The target, an S41 family peptidase from Streptococcus, had this sequence: MTKLSGGKHSYFYTPKEFKTSQKEESRLPVIKNENDIPYLKLPPFMGNEKEAKAYRTMLHQALTKETYKRVIVDFENNSGGNMYPMIGGLAAILPNGTLFQFEYANGQKIGTTLSQILASKQTEEKNSSKTIPIAILVNGNTASSGEMTTLAFKGLPNVKIFGKPTAGYTTGNMVYSLYDGATIQLTVSRIIDRKGNRYENTPIEPDIATTTPLNDARTWLQEQMSK

The starting design, a minibinder of 79 residues, had this one: SPEELLRKSREVAERALDAILDWLQENPDFPSAQVIMRIYRQPDGSYIADLEPIGVSGARQRFYFDPAIELVRDESLAN

Predicted complex (target, then binder):
């Protein structure tokens, strides 16, 4: 892989390197429940469509099958992949509408909506857009689609992000195929969150910088119960 | 040269993208958050660009460009 001008998110792949880069990490989410607080860990993921459905379904079931008043979502070490099952699996705790925008060099902005991610004009199970407290965990290995999934939550009043600044792979990219199967990945857009903050190869800063994000998140969530 | 081929391919891709962005504005239901754009130069000097969403099947769009990289038409390749 050869880096190109256009920042740390631009690469050139030979045909062989591109095929190898498509070999998928297909780990499933880790779901736990402790003291009626669901804990959802989302690993990096680039599996096929069947595996993506499994990934999304596990998250969806964790968030719709049982009652809860708080949740922890852990993006630590989520280096990216396919964002669709990540965001789509978390739909029950995300608002409808635009999650973030891609801003292109010609000034155009293309928004990504929850409906677009779900490939549905409606939520199959009444998405209540829950306003419960949500603690998000991130670290320096949270990258790319892991960062995009974090941005889907950033700026919501019921959300607090704990941990360390993310890796800073916060750009939109496109992959171009050349005649001989070689590909090029170019940074083609920057990201705008719901608060209007622009990201172009810059880390996402947590709301609470901490080396013990899980414990601090639990403490914060306990404080939210007293209200 | 490999360097000149890369520069030309980037130039073609960037110009095609501008037209495709206009299309995306008019087609907001297209799943554009993660896409592969594959560009093929045809023997007559025209171009085809396929826009394929990553991880979403059945939502492939093909764009036809003349040799001046002006959009001529587009069509769904969904099955």
């Amino acid at each position: 892989m050869t880096k190109l001008s256009g920042g740390k998110h631009s690469y050139f792949y030979t045909p062989k390197e591109f095929k190898t880069s498509q070999k998928e990490e297909s780990r499933l989410p880790v779901i736990k429940n402790e003291n009626d607080i669901p804990y959802l860990k989302l690993p990096p993921f680039m599996g096929n469509e069947k595996e993506a459905k499994a990934y999304r379904t596990m998250l969806h079931q964790a968030l719709t099958k049982e009652t809860y008043k708080r949740v922890i979502v852990d993006f630590e070490n989520n280096s990216g992949g396919n964002m669709y099952p990540m965001i789509g699996g978390l739909a029950a705790i995300l608002p409808n509408g635009t999650l973030f925008q891609f801003e292109y060099a010609n000034g155009q902005k293309i928004g990504t909506t929850l409906s677009q991610i779900l490939a549905s004009k409606q939520t199959e199970e009444k998405n209540s857009s829950k306003t419960i407290p949500i603690a998000i965990l991130v670290n320096g290995n949270t990258a790319s689609s892991g960062e995009m999934t974090t941005l889907a939550f950033k700026g919501l009043p019921n959300v607090k992000i704990f941990g360390k600044p993310t890796a800073g792979y916060t750009t939109g990219n496109m992959v171009y195929s050349l005649y001989d199967g070689a590909t090029i990945q170019l940074t083609v857009s920057r990201i705008i969150d719901r608060k209007g903050n622009r990201y172009e190869n810059t880390p996402i800063e947590p709301d609470i910088a901490t080396t013990t994000p899980l414990n601090d998140a639990r403490t914060w969530l306990q404080e939210q119960m007293s209200k | 040269s490999p360097e000149e081929l890369l520069r030309k391919s980037r130039e073609v891709a960037e110009r095609a993208l501008d037209a495709i962005l206009d299309w995306l504005q008019e087609n907001p239901d297209f799943p554009s958050a993660q896409v592969i754009m594959r560009i093929y130069r045809q023997p007559d000097g025209s171009y085809i660009a396929d826009l394929e969403p990553i991880g979403v099947s059945g939502a492939r769009q093909r764009f036809y460009f003349d040799p001046a990289i002006e959009l001529v038409r587009d069509e769904s390749l969904a099955n």

The binder met the site with a helix, a strand and neighbouring loops. Its first helix lay across target Y104, M174 and Y176. The following loop brought binder A33 and Q34 against target M83 and Y84, and the first strand paired with the target backbone at V175. A later loop reached target Y84 and E49. Every structure and binding outcome described here came from computation rather than experiment. Each variant was made from the best design so far, called the parent, and compared with it.

The predicted outcome of A33→G + Q34→N + R41→K for engagement of the target was a large loss. In the binder loop, A33 had rested against target M83, Y84, F102 and T112, whereas glycine only grazed F102 and N173. Binder Q34 had hydrogen-bonded to target S145 and the backbone of G81 and M83; the shorter asparagine turned to target N173. On the strand, K41 lost arginine's contact with target Y179. New backbone bonds from binder V35 evidently did not compensate, although no single mutation could be blamed.

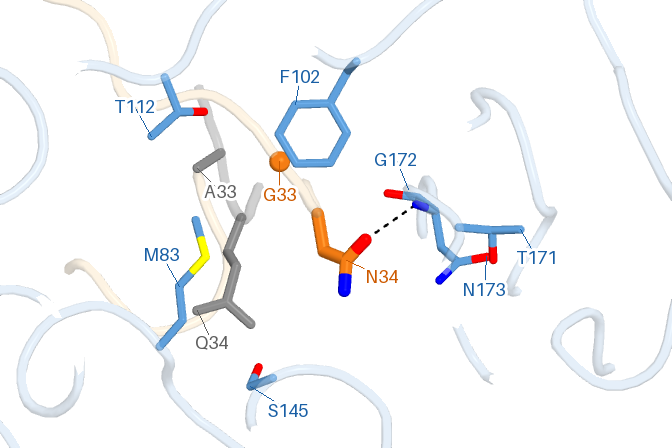
Binder Q34→N and A33→G are shown with target M83, F102, T112, S145 and N173, with old side chains gray, new ones orange and target residues blue. Only one of the repeated predictions is pictured each time, with dashes for its possible hydrogen bonds; the text follows the consensus of the predictions, so the two can differ.

As a result of Y47→M, predicted affinity toward the target fell. Neither tyrosine nor methionine at this position in the binder's second strand kept a consistent contact with the target, so the contacts did not explain the loss.

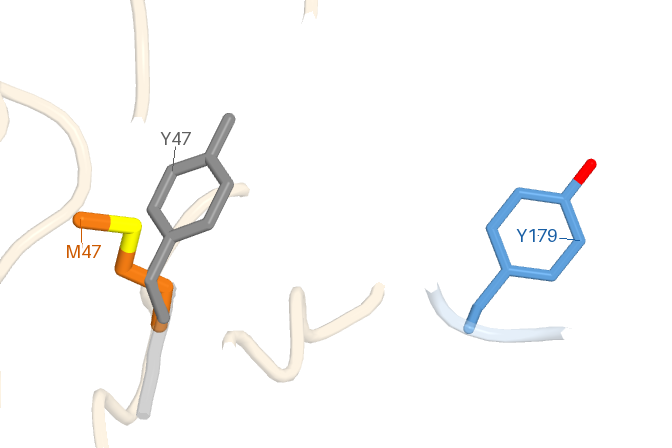
Binder Y47→M is shown with target Y179.

All told, the L21→W + G55→L variant was predicted to bind far more weakly. In the parent, helix residue L21 had leaned on target Y104, and loop residue G55 had just brushed target N82. The variant could not be placed reliably on the target. Both mutations added bulk, which made crowding a plausible cause at either position.

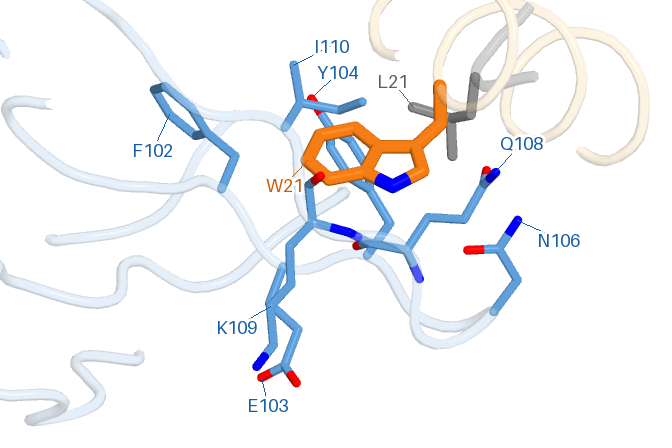
Binder L21→W, with the variant laid onto the parent's pose, is shown among target F102, Y104, N106, Q108 and I110.

The L24→R + S57→D mutant looked, in the prediction, like a long step backward. Binder L24 had lain at the edge of target I110, and binder S57 had hydrogen-bonded to target E49. No dependable binding arrangement emerged for the variant. A charge on the helix beside a nonpolar residue, or an acid in the loop facing another acid, might have been responsible.

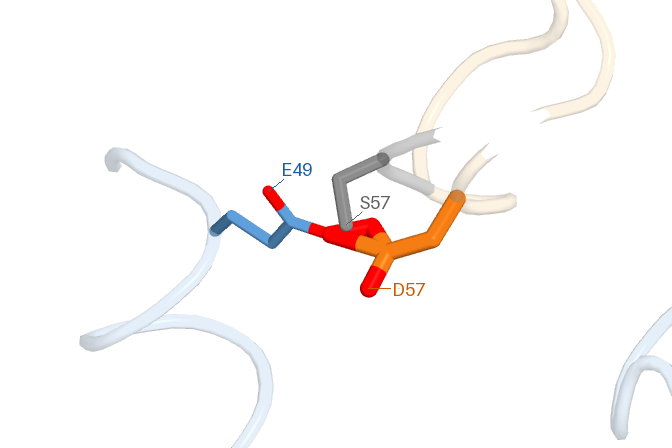
Binder S57→D is shown with target E49.

The Y47→F variant was expected to bind less tightly than the parent. Phenylalanine, like tyrosine, made no lasting target contact from the second strand, while elsewhere the hydrogen bond from binder D18 to target N106 disappeared. Since methionine and phenylalanine both fell short, the tyrosine hydroxyl may have mattered, though the contacts did not show how.

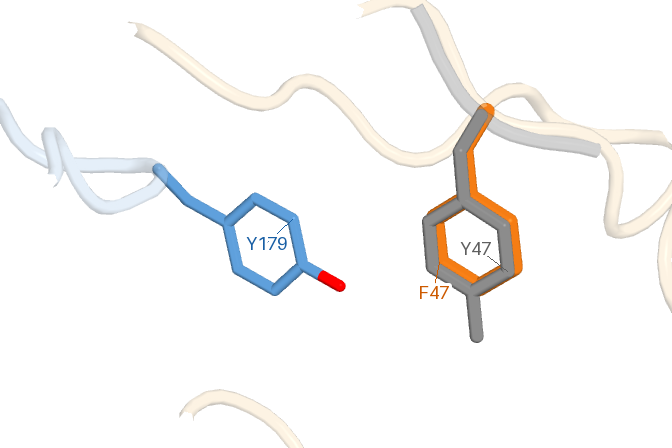
Binder Y47→F is shown with target Y179.

For V35→L + V56→L + S57→E, the computed outcome was an improvement, and this variant became the parent. On the strand, L35 kept the contact with target M174 and added a backbone hydrogen bond to target V175. In the later loop, L56 stayed against target Y84, while E57 exchanged serine's hydrogen bond for contact with target E49, despite their like charges. Binder L24, F30 and S32 gained contacts with target I110, Q116 and G111, respectively, and a few others lapsed. The longer leucines may have fitted their nonpolar partners better, but neither was tested alone.

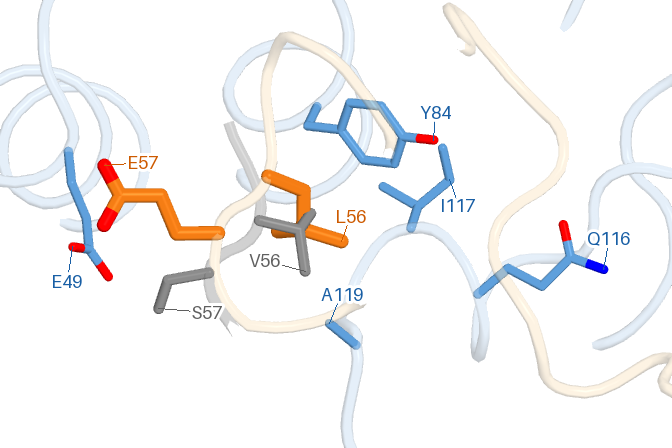
Binder V56→L and S57→E are shown with target E49, Y84, Q116 and I117.

With S9→V + R10→L + L35→S, modelled affinity declined. On the helix, V9 made fuller contact with target L178, and L10 touched target L186 as arginine had. On the strand, however, S35 gave up both leucine's packing against target M174 and its backbone bond to V175. Binder L17 also left target M174. A small polar residue probably served this nonpolar patch poorly, although the helix mutations could have contributed.

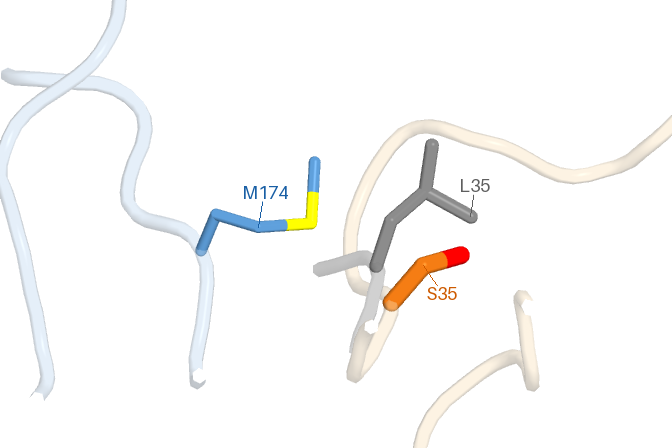
Binder L35→S is shown with target M174.

Overall, the I36→R variant was predicted to bind more strongly, and the mutation was carried forward. Arginine lay against target V175 as isoleucine had, its methylene groups presumably supplying the nonpolar surface at this strand position. Nearby, binder Q34 gained a hydrogen bond to target N82 and contact with Y84, while losing its bond to target G81. The gain belonged to this single mutation, but its mechanism may have been indirect.

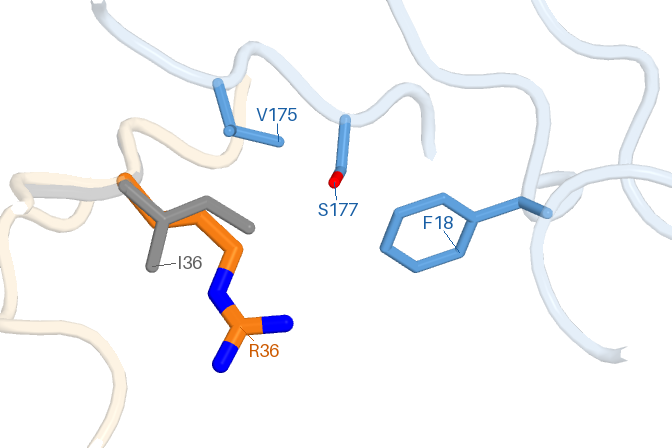
Binder I36→R is shown with target F18, V175 and S177.

The L21→W + R36→Y + R38→K mutant appeared, by computation, to be a severe setback. The parent's L21, R36 and R38 had rested on target Y104, V175 and S177, respectively, but the variant's position was too uncertain for contacts to be assigned. Tryptophan at helix position 21 had now accompanied this behaviour twice, making it a suspect without isolating it.

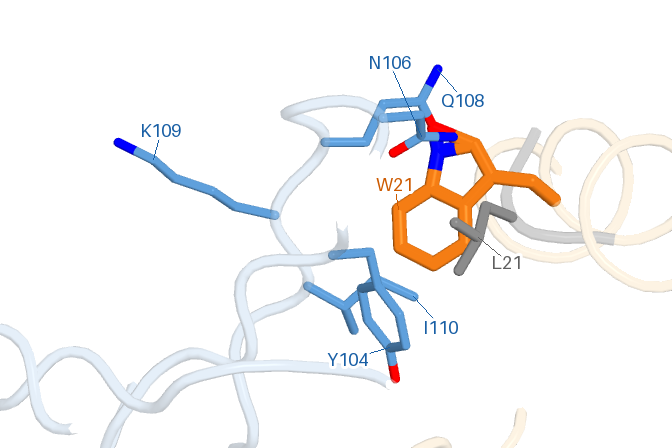
Binder L21→W is shown with target Y104, N106, Q108, K109 and I110.

The L6→I + M37→W variant was expected to hold the target less tightly than the parent. On the helix, I6 retained target I184 but lost F12. On the strand, M37 had touched target M174 and Y176 and paired with the backbone of V175 and S177; tryptophan kept only M174 and V175. Binder L35, R36 and I54 also lost their contacts with target V175. This pattern suggested that the rigid indole disturbed a strand pairing that flexible methionine allowed.

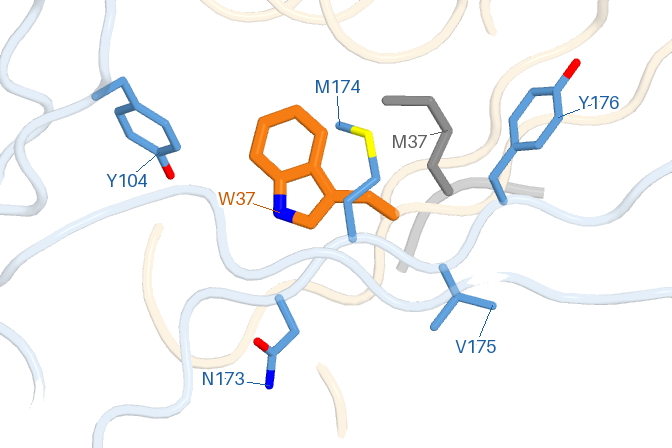
Binder M37→W is shown with target Y104, N173, M174, V175 and Y176.

The computed outcome of S9→I + Q34→P was a large loss of engagement. On the helix, I9 added target I184 to the existing contact with L178. In the loop, P34 still touched target M83 and Y84 but lacked glutamine's hydrogen bonds to N82, S145 and the M83 backbone. Binder A33 also slipped off target M83. Proline offers no hydrogen-bond donor and constrains the backbone, so the loss of this polar network seemed the likelier cause.

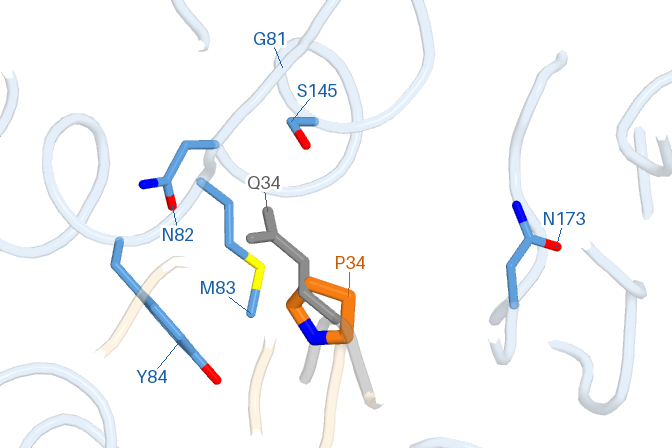
Binder Q34→P is shown with target G81, N82, M83, Y84 and S145.

As a result of R10→E + A33→E + P53→Q, predicted affinity dropped sharply. In the parent, helix residue R10 had contacted target L186, loop residue A33 had nestled against target M83 and F102, and P53 on the second strand had met target Y84. The variant yielded no trustworthy model of the complex. Glutamate probably suited alanine's nonpolar surroundings badly, but its effect could not be separated from the others.

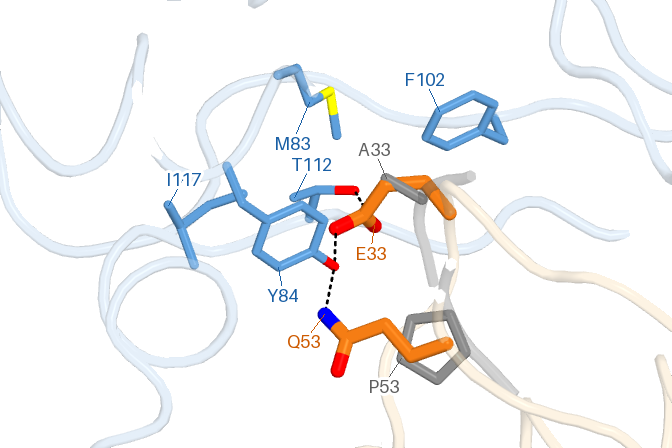
Binder A33→E and P53→Q are shown with target M83, Y84, F102, T112 and I117.

All told, the L21→Y variant bound far more weakly in the prediction. Tyrosine met target Y104 just as leucine had, so the contacts offered no explanation. Together with the tryptophan variants, however, this single mutation suggested that the helix had little room here for a large aromatic ring.

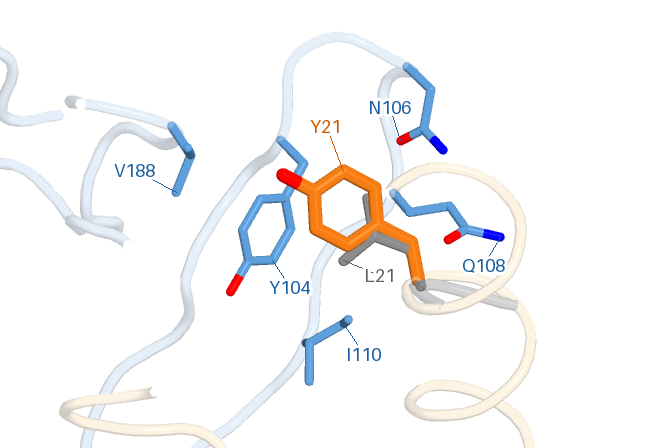
Binder L21→Y is shown with target Y104, N106, Q108, I110 and V188.

The E57→D mutant looked about even with the parent in predicted binding, and it was not kept. Both acids lay against target E49, placing like charges close together. Shortening this loop side chain by a methylene group apparently mattered little.

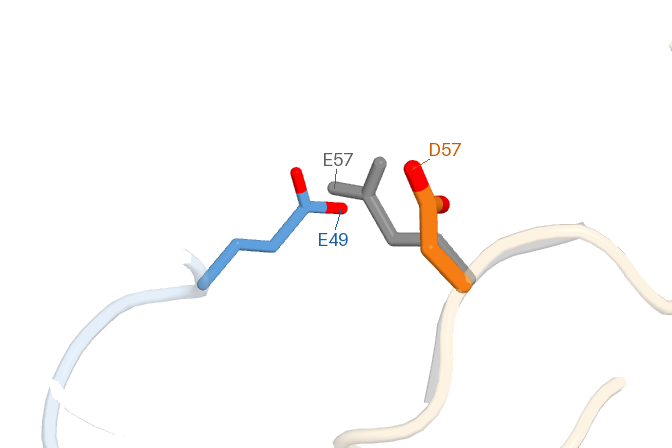
Binder E57→D is shown with target E49.

The L6→A + S32→N variant was expected to bind less tightly than the parent. On the helix, L6 had covered target F12 and I184, whereas alanine scarcely reached I184. In the loop, N32 preserved serine's side-chain hydrogen bonds to target G111, T112 and Q116 and added contact with I110. Yet the backbone of binder residues 30 and 32 no longer bonded to target Q116. Either reduced nonpolar contact or a displaced loop could have accounted for the loss.

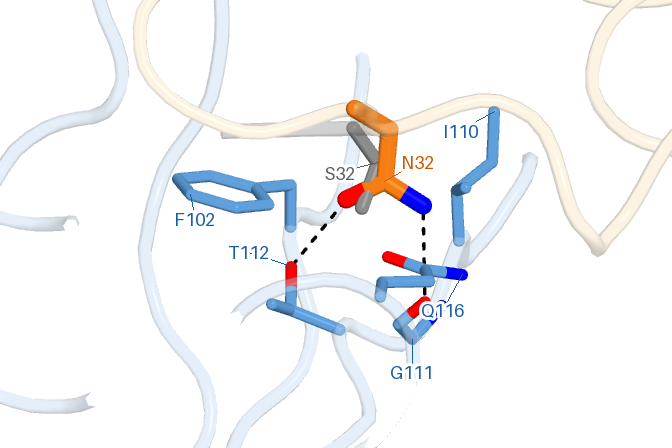
Binder S32→N is shown with target F102, I110, G111, T112 and Q116.

The predicted outcome of R10→I + R38→D was an improvement, and the variant became the parent. On the helix, I10 gave up arginine's contact with target L186 and only skimmed L178, while binder L6 lost target F12. On the strand, D38 hydrogen-bonded to target S177, which the parent's arginine had simply rested against. A short carboxylate is a good acceptor for serine and may have supplied the gain, though the mutations were not tested separately.

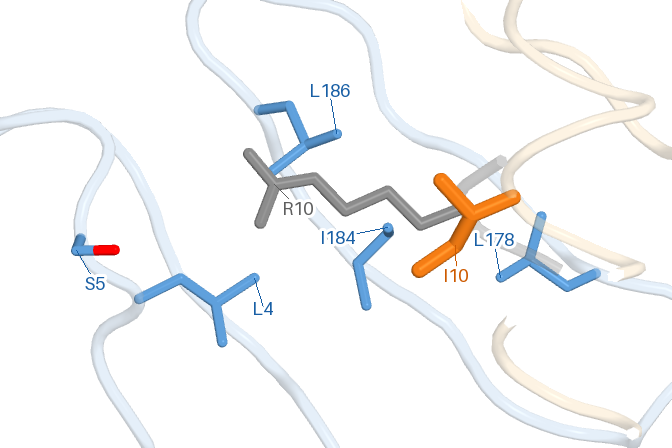
Binder R10→I is shown with target L4, S5, L178, I184 and L186.

With I54→T + E57→S, modelled affinity was essentially neither gained nor lost, and the parent was retained. In the later loop, T54 lost isoleucine's contact with target V175, while S57 replaced the like-charge approach to target E49 with a hydrogen bond. Binder Q34 shifted from target N82 and Y84 toward G81. Better electrostatics may have offset poorer packing.

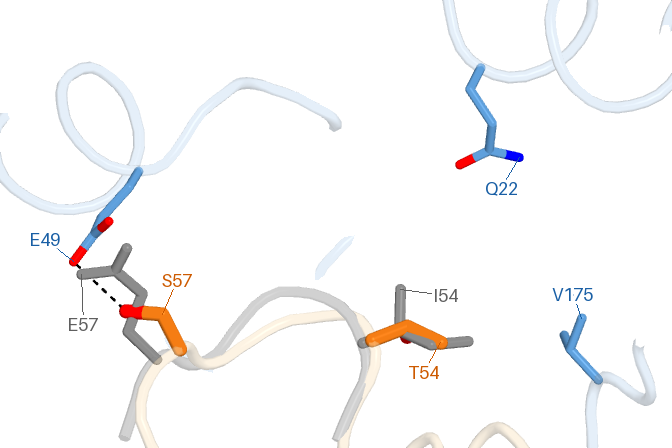
Binder I54→T and E57→S are shown with target Q22, E49 and V175.

The best design overall carried R10→I + V35→L + I36→R + R38→D + V56→L + S57→E. It was predicted to bind far better than the starting design, with a confidently modelled interface. Its sequence was: SPEELLRKSIEVAERALDAILDWLQENPDFPSAQLRMDIYRQPDGSYIADLEPIGLEGARQRFYFDPAIELVRDESLAN

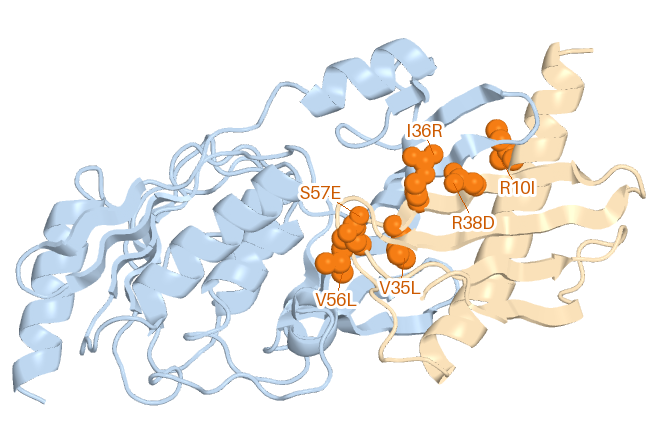
The whole final complex is shown with the target pale blue, the binder pale orange and the side chains that differ from the start as orange spheres.

The predictions favored a binder whose strand paired, through residues 35, 37 and 39, with the target backbone at V175, S177 and Y179. Leucine at binder position 35 and methionine at 37 supplied nonpolar cover for target M174, and variants containing serine at 35 or tryptophan at 37 fared worse. Arginine was preferred to isoleucine at 36, the only gain traced to a single mutation, and a hydrogen-bond acceptor at 38 appeared to suit target S177.

In the binder's preceding loop, the predictions favored serine at 32 beside target T112 and Q116, a small nonpolar alanine at 33 against target M83 and F102, and a glutamine at 34 long enough to reach target N82 and S145. Variants with glycine or glutamate at 33, or asparagine or proline at 34, all did far worse, though always in combination with other mutations.

On the binder helix, leucine was favored at 21 against target Y104, and large aromatics there were the clearest thing to avoid. Leucine at 6 also seemed worth keeping. On the second strand, so did tyrosine at 47, which touched target Y179 in the final model. The best design placed nonpolar P53 and L56 against target Y84, while binder position 57 appeared comparatively permissive, accepting either acid even beside target E49.